Side-chain changes in a minibinder against a Myxococcia polyhydroxyalkanoic acid synthase

A phenylalanine on a helical stretch rich in alanine was the most distinctive residue of the site studied on polyhydroxyalkanoic acid synthase from Myxococcia. The starting binder was a helical protein of 79 residues.

Target sequence, possibly a single domain: MADIVLNRTHAFPLDIAKAKMARMVESFKNKNPGFVDNVSWAEDGCSAAATGKMFDSRFKVSESTFGVEVDLKGFAAKLAKGMAQSRLERTVAEEFPV

Starting binder: SEEEELEELLEELEKFSAEQLIEIVAEFKELVEYVFEAEFKAKMMRILERLLEAVEKNGGEYAEPLKKAVRKMMKEVAQ

A model of the two together, with the target as the first chain:
């Protein structure tokens, strides 16, 4: 069970939704250059993993859904869960509004 | 509730040993470097204040260097 789980439905064409997810992941990496150690992408562009010392995350998008799960590593990261979740919710809402 | 969950975790800080607090302070040093948003400063300060109290109570022979590290982080967050 992940520490943070966000799921949304969307009505975008898949190629658009994939681009939105890619923009989201790249923006997170660029805004936090020392925090993200690795980003890996599935060949079809429909899932990604972004990882670092204090978190592991898994993004996925389908024809009608977007989802992200985050595991927080360490006690300090778990204390910051609410702040991390708020930032993620805002980022997700910008690309995938309800 | 989210506030109840946070308070439960903060209460767990009071139970950590000096050795555990050394590790937690090191984790916070990493975390604070990447907290850049003004809306989170007050919450981070609250957490660091509770960490300072835990270090003061349970830091043992490491209390003074740990308190110094936590206060430095608090100063950085306040800016």
């Amino acid at each position: 069970m992940a520490d943070i789980v966000l799921n949304r439905t969307h009505a975008f064409p898949l190629d658009i939704a994939k681009a939105k997810m890619a923009r989201m992941v790249e923006s997170f990496k660029n805004k936090n250059p020392g925090f993200v150690d690795n980003v890996s992408w599935a060949e079809d562009g429909c899932s990604a993993a972004a990882t670092g010392k204090m978190f592991d995350s898994r993004f996925k998008v389908s024809e009608s859904t977007f989802g992200v799960e985050v595991d927080l590593k360490g006690f300090a990261a778990k204390l910051a869960k609410g702040m991390a979740q708020s930032r993620l919710e805002r980022t997700v809402a910008e690309e995938f509004p309800v | 509730s989210e506030e109840e969950e946070l308070e439960e975790l903060l209460e767990e800080l009071e139970k950590f040993s000096a050795e555990q607090l050394i590790e937690i302070v090191a984790e916070f040093k990493e975390l604070v470097e990447y907290v850049f948003e003004a809306e989170f400063k007050a919450k981070m300060m609250r957490i660091l204040e509770r960490l300072l109290e835990a270090v003061e109570k349970n830091g043992g022979e490491y209390a003074e260097p740990l308190k110094k590290a936590v206060r430095k982080m608090m100063k950085e967050v306040a800016q």

All structures and effects described here were computed, and none was confirmed by experiment. Each variant was made from the best design so far, called the parent, and compared with it. Changes always refer to the binder.

Variant 1. Relative to the parent, F16Q with F28Y was predicted to give a poorer binder. In the binder's loop, Gln16 still met target Phe75, but replaced an aromatic ring with a polar amide. On helix 2, Tyr28 kept target Ala76 and lost Leu79. Binder Glu27 reached target Met54 but gave up its hydrogen bonds to the backbone of Phe75 and Ala76. Added polarity against a nonpolar surface may explain the decline, and neither change was kept.

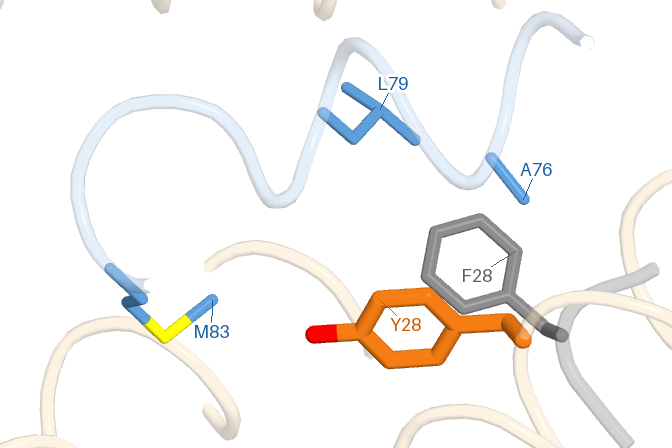
F28Y near target Ala76, Leu79 and Met83, with the old side chain gray, the new one orange and target residues blue. These views use one predicted model apiece and draw its polar contacts as dashes; the discussion ignores those that don't recur across predictions.

Variant 2. The predicted effect of E27F with I47L on binding was a large loss. Binder Glu27 had touched target Gly74 and hydrogen-bonded to the backbone of Phe75 and Ala76, while Ile47 on helix 3 had rested against target Leu79. The variant could not be placed reliably. A phenyl ring cannot make those hydrogen bonds, although the leucine may also have contributed. The parent stood.

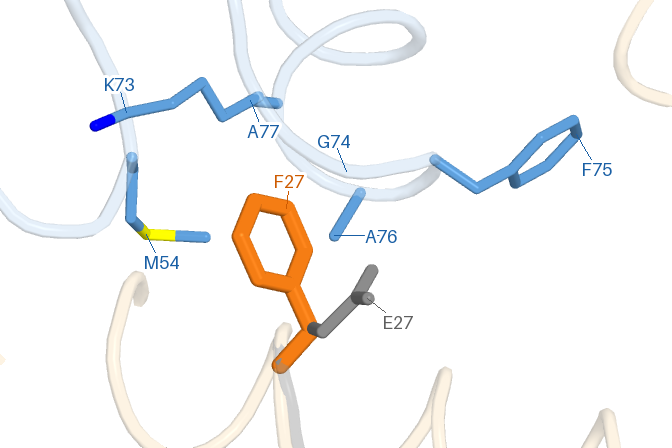
E27F near target Gly74, Phe75 and Ala76, with the variant laid onto the parent's pose.

Variant 3. E27D, when placed in the parent, shifted predicted binding favorably. The shorter acid left the target backbone, formed a salt bridge with target Lys53 and lay against Met54. Binder Glu30 also reached Met54, and binder Leu31 reached target Ala77. Pairing with the lysine apparently suited this position better than bonding to the backbone. This variant became the parent.

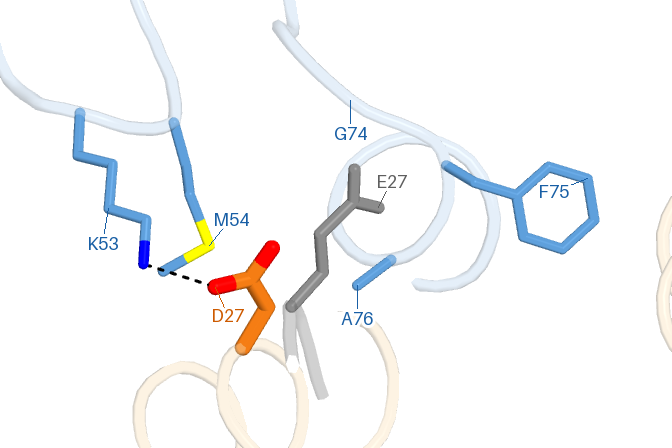
E27D among target Lys53, Met54, Gly74, Phe75 and Ala76.

Variant 4. Together, I24V and L31I made a better predicted binder than the parent. Both lay on helix 2. The smaller Val24 stayed against target Phe75, and Ile31 kept target Met54, Ala76 and Ala80 while losing leucine's contacts with Phe35 and Ala77. The contacts did not explain the gain, though compact, beta-branched side chains may have fitted more closely. Both changes were carried forward.

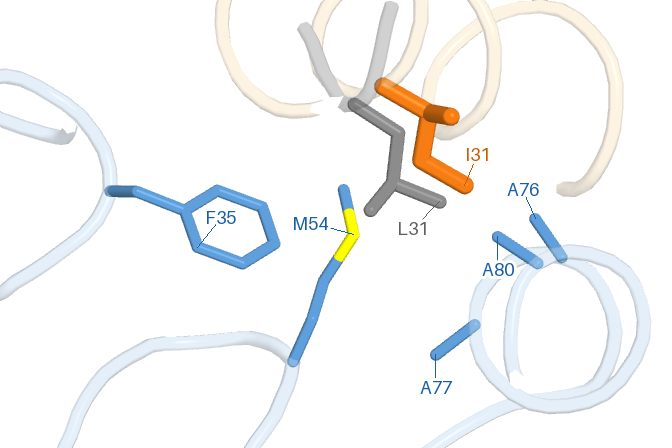
L31I beside target Phe35, Met54, Ala76, Ala77 and Ala80.

Variant 5. For I31Q with M44Q, the binding prediction was a loss. Gln31 traded the nonpolar contacts with target Met54, Ala76 and Ala80 for contact with Phe35 and a hydrogen bond to the Ala76 backbone. On helix 3, Gln44 stayed against target Met83. Binder Glu2 and Lys43 gained contacts with target Gly82 and Met83, respectively, but these probably could not offset two amides on hydrophobic surfaces. The pair was dropped.

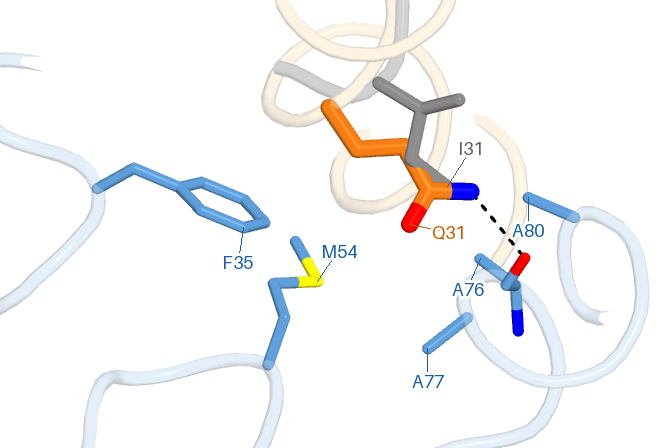
I31Q with target Phe35, Met54, Ala76 and Ala80.

Variant 6. Introducing L9E and Y34A shifted predicted binding unfavorably. On helix 1, Leu9 had spanned target Phe75, Lys78 and Leu79, whereas Glu9 reached only Leu79. On helix 2, Ala34 kept a backbone hydrogen bond to target Arg87 but lost the tyrosine's contacts with target Asn32, Gly34 and Phe35. Binder Glu30 moved against Phe35. Either loss of nonpolar surface could have been responsible, and the parent was retained.

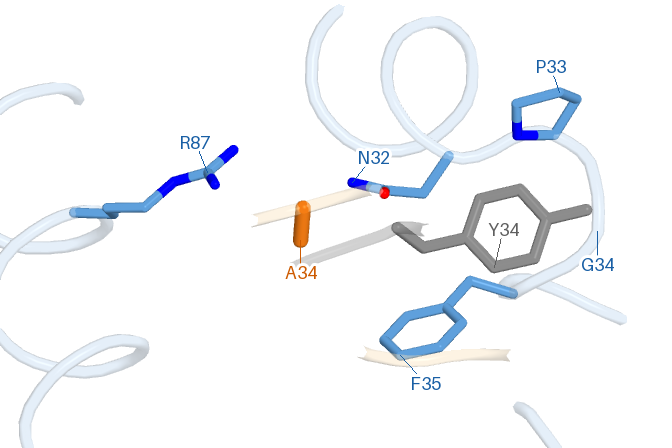
Y34A near target Asn32, Gly34, Phe35 and Arg87.

Variant 7. Compared with the parent, F16A with E39Q gave a poorer predicted binder. Ala16 no longer reached target Phe75. On helix 3, neutral Gln39 exchanged a salt bridge with target Arg90 for a hydrogen bond to Ser86, and binder Phe40 lost target Arg87. An aromatic contact and a charge pair were removed at once, so their costs could not be separated. Neither change was kept.

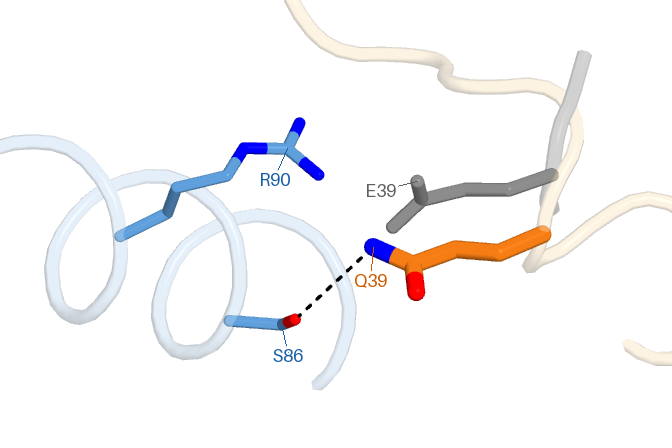
E39Q with target Ser86 and Arg90.

Variant 8. The computed effect of M44E on binding was a large loss. Binder Met44 had lain against target Met83, and the glutamate variant yielded no dependable arrangement of the complex. A carboxylate is costly to strip of water, and a methionine offers no charge in return, which probably explained the result. Met44 was retained.

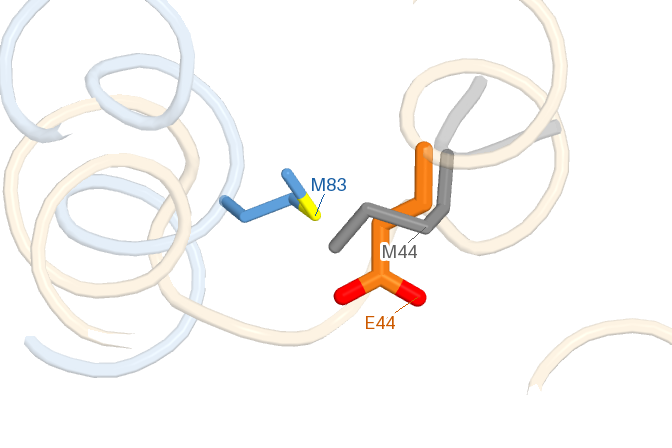
M44E near target Met83, with the variant laid onto the parent's pose.

Variant 9. L10Y with F28L left predicted binding about where it was. Tyr10 on helix 1 kept the contact with target Leu79. Leu28 held target Ala76 but lost Leu79, which binder Leu6 now touched. An aromatic ring at position 28 thus seemed dispensable in this pairing, and the parent was unchanged.

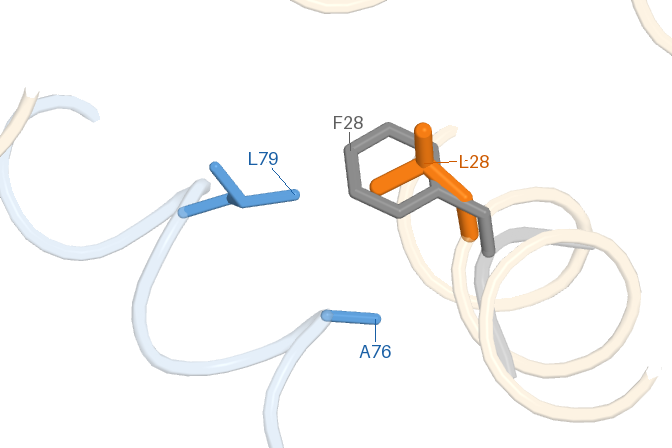
F28L beside target Ala76 and Leu79.

Variant 10. Relative to the parent, E5L with L9M was predicted to give an equivalent binder. Leu5 on helix 1 gave up a salt bridge with target Lys81 and found no steady partner, while Met9 preserved the contacts with target Phe75, Lys78 and Leu79. Minor contacts came and went elsewhere. Methionine appeared to be a fair substitute for leucine, and the salt bridge seemed to matter little. Neither change was adopted.

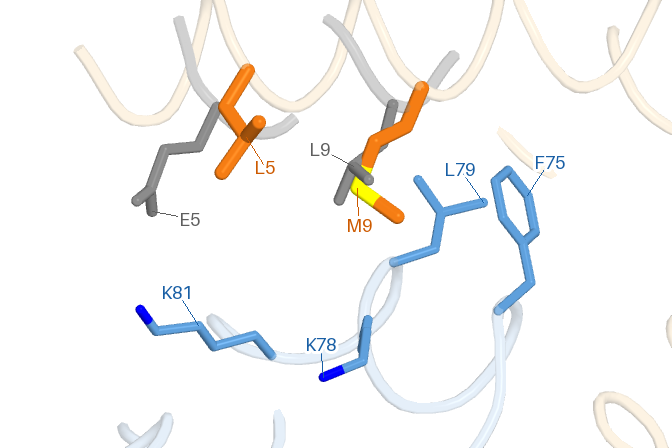
L9M and E5L with target Phe75, Lys78, Leu79 and Lys81.

Variant 11. For V24W, the predicted result was a large loss of binding. Binder Val24 had sat against target Phe75, and with tryptophan no reliable complex was obtained. A space that had accepted isoleucine and valine was probably too small for an indole ring. Val24 stayed.

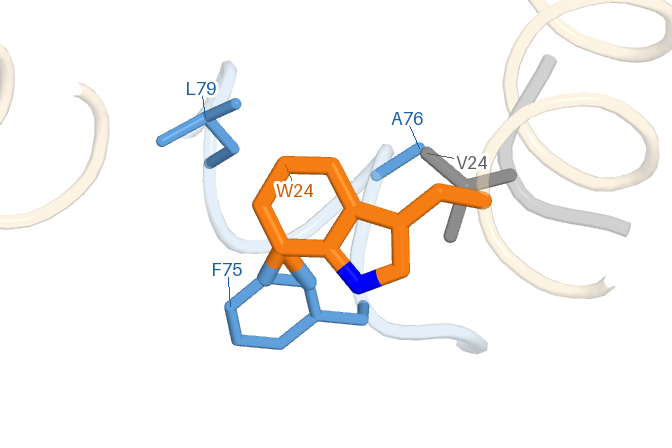
V24W near target Phe75, Ala76 and Leu79, with the variant laid onto the parent's pose.

Variant 12. V24A and I31M, placed in the parent, shifted predicted binding sharply for the worse. Ala24 lost target Phe75 and only grazed Ala76. Met31 kept target Met54, Ala76 and Ala80 and added Ala77. A gap beside Phe75 was a plausible cause, although a cost from the longer, more flexible methionine could not be excluded. Both changes were discarded.

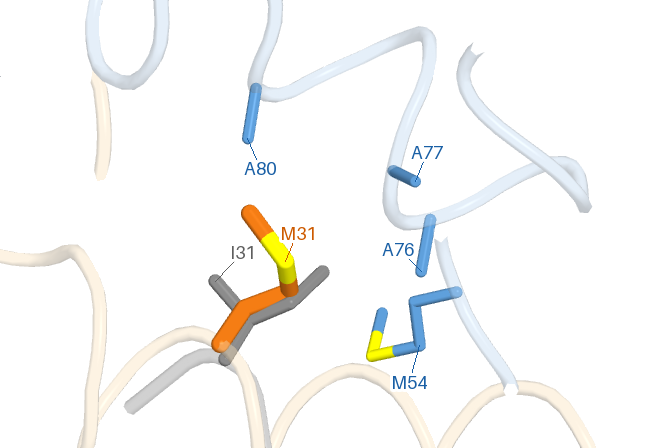
I31M among target Met54, Ala76, Ala77 and Ala80.

Variant 13. Y34A with V35L made a better predicted binder than the parent. Binder Ala34 lost target Asn32 and Gly34 but still touched target Phe35. Binder Leu35 left Phe35, kept target Met83 and extended to Ala84 and Arg87. Both positions retained their backbone hydrogen bonds to Arg87. Binder Lys43 gained target Met83, while binder Phe28 lost target Leu79.

The leucine may have seated the end of helix 2 more fully against the target helix. Because Y34A had also appeared in variant 6, the decline there may have come from L9E, or the alanine may have needed leucine beside it. Both changes entered the parent.

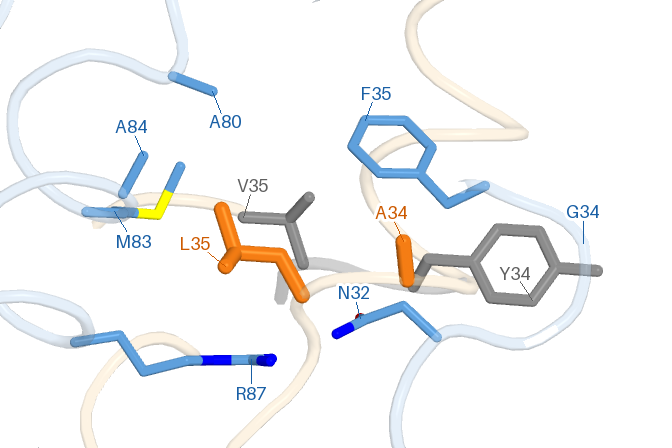
Y34A and V35L with target Phe35, Met83, Ala84 and Arg87.

Variant 14. The binding prediction for L13M with K72E was essentially no change. Met13 on helix 1 touched target Phe75 as leucine had, consistent with their similar size and hydrophobicity. Position 72, on helix 4, made no steady target contact with either charge. The parent was kept.

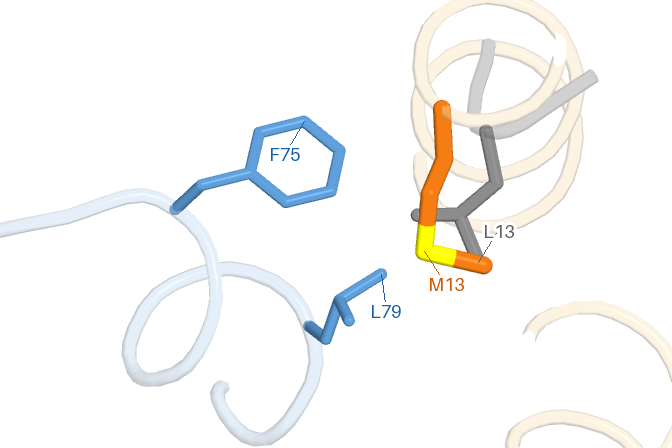
L13M beside target Phe75 and Leu79.

Variant 15. Introducing L10Y and L13I shifted predicted binding very unfavorably. Tyr10 lost target Leu79, while Ile13 remained against target Phe75. Binder Phe28 regained Leu79, and binder Leu35 lost target Ala84. Tyr10 had been tolerated alongside Leu28 in variant 9, so it may have been crowded by Phe28 here, or the beta-branched Ile13 may have disturbed helix 1. The pair was rejected.

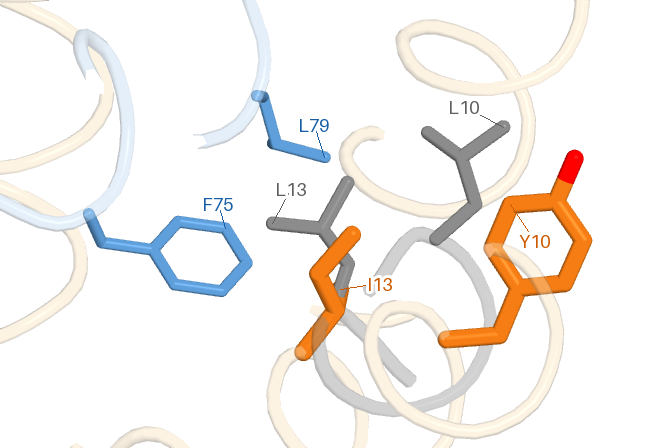
L13I and L10Y near target Phe75 and Leu79.

Variant 16. Relative to the parent, L9F with L35W gave a far poorer predicted binder. Binder Leu9 had covered target Phe75, Lys78 and Leu79, and binder Leu35 had met target Met83, Ala84 and Arg87. No trustworthy placement emerged with the two rings. One or both were probably too bulky, and the leucines were retained.

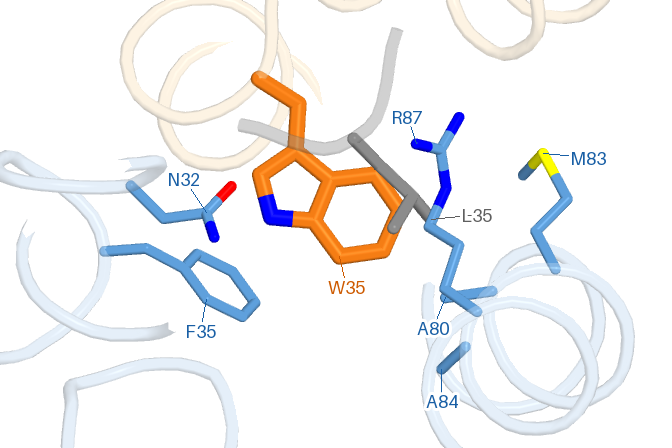
L35W with target Phe35, Ala80, Met83, Ala84 and Arg87.

Variant 17. The computed effect of I31K on binding was a large loss. Binder Ile31 had occupied the patch formed by target Met54, Ala76 and Ala80, and the lysine variant could not be positioned with confidence. That patch offered nothing to neutralize a positive charge, which was the likely cause. Ile31 stayed.

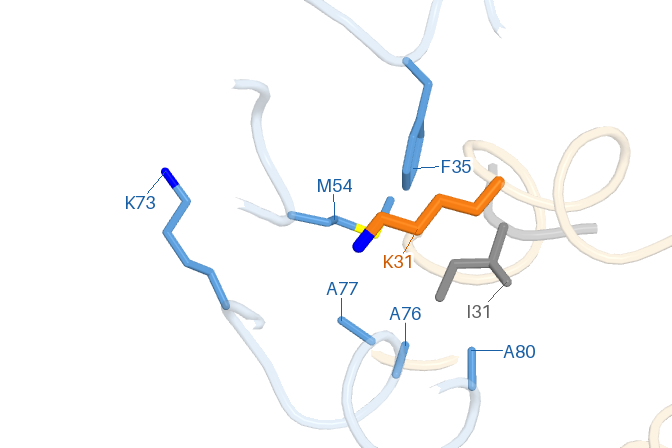
I31K near target Met54, Ala76 and Ala80, with the variant laid onto the parent's pose.

Variant 18. E30A with L35D shifted predicted binding strongly downward. On helix 2, Ala30 lost the salt bridge to target Lys53 and only brushed target Phe35 and Met54. Binder Asp35 kept its backbone hydrogen bond to target Arg87 but none of leucine's nonpolar contacts. Binder Ala34 and Glu37 also lost their hydrogen bond and salt bridge to Arg87. Both ends of this contact region appeared to loosen, and the changes were dropped.

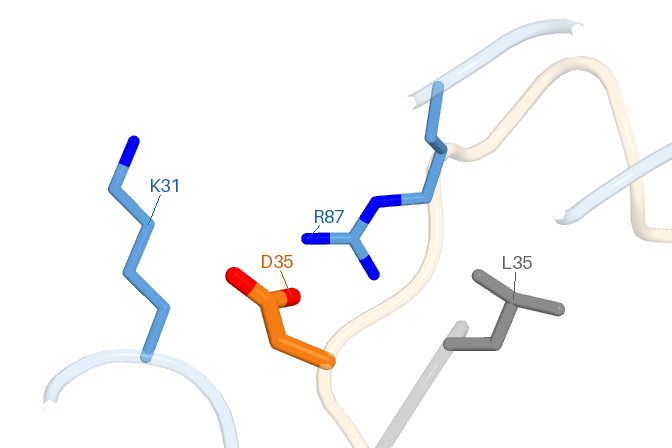
L35D with target Lys31 and Arg87, with the parent laid onto the variant's pose.

Variant 19. Compared with the parent, I31D was predicted to make a far poorer binder. The contacts of binder Ile31 with target Met54, Ala76 and Ala80 gave way to an unresolved binding arrangement. Together with the lysine result, this suggested that the patch tolerated neither sign of charge. The parent stood.

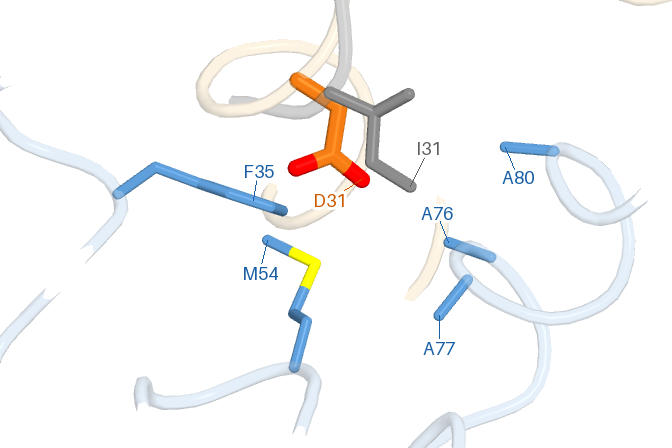
I31D near target Met54, Ala76 and Ala80, with the variant laid onto the parent's pose.

The best design overall was variant 13, which carried I24V, E27D, L31I, Y34A and V35L. It was predicted to bind far better than the starting design, and its interface was modelled with confidence.

Final binder: SEEEELEELLEELEKFSAEQLIEVVADFKEIVEALFEAEFKAKMMRILERLLEAVEKNGGEYAEPLKKAVRKMMKEVAQ

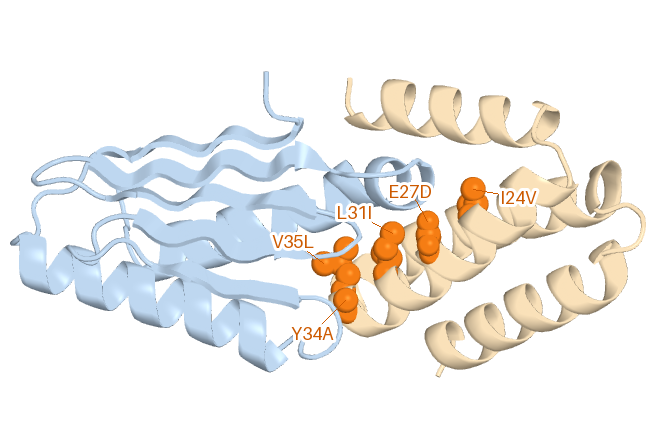
The final complex, with the target pale blue, the binder pale orange and side chains that differ from the start shown as orange spheres.

The predictions favored a closely fitted hydrophobic center with acids at its edges. Target Phe75 and Leu79 were best covered by leucine or methionine at binder positions 9 and 13, with Leu10, Phe16, Val24 and Ile47 completing the surround. The patch of target Met54, Ala76 and Ala80 favored isoleucine at binder position 31, and target Met83 was served by binder Leu35, Phe40 and Met44, with alanine sufficient at position 34 beside the leucine. At the edges, the favored design paired binder Asp27 and Glu30 with target Lys53, Glu37 with Arg87 and Arg90, and Glu39 with Arg90.

The clearest things to avoid, by these predictions, were charge at binder positions 31 and 44 and tryptophan at position 24, each tested alone. Paired changes also argued, less firmly, against polar or bulky replacements at positions 9 and 35, shrinking the side chains at 16 or 24, and removing the acids that faced target Lys53 and Arg90.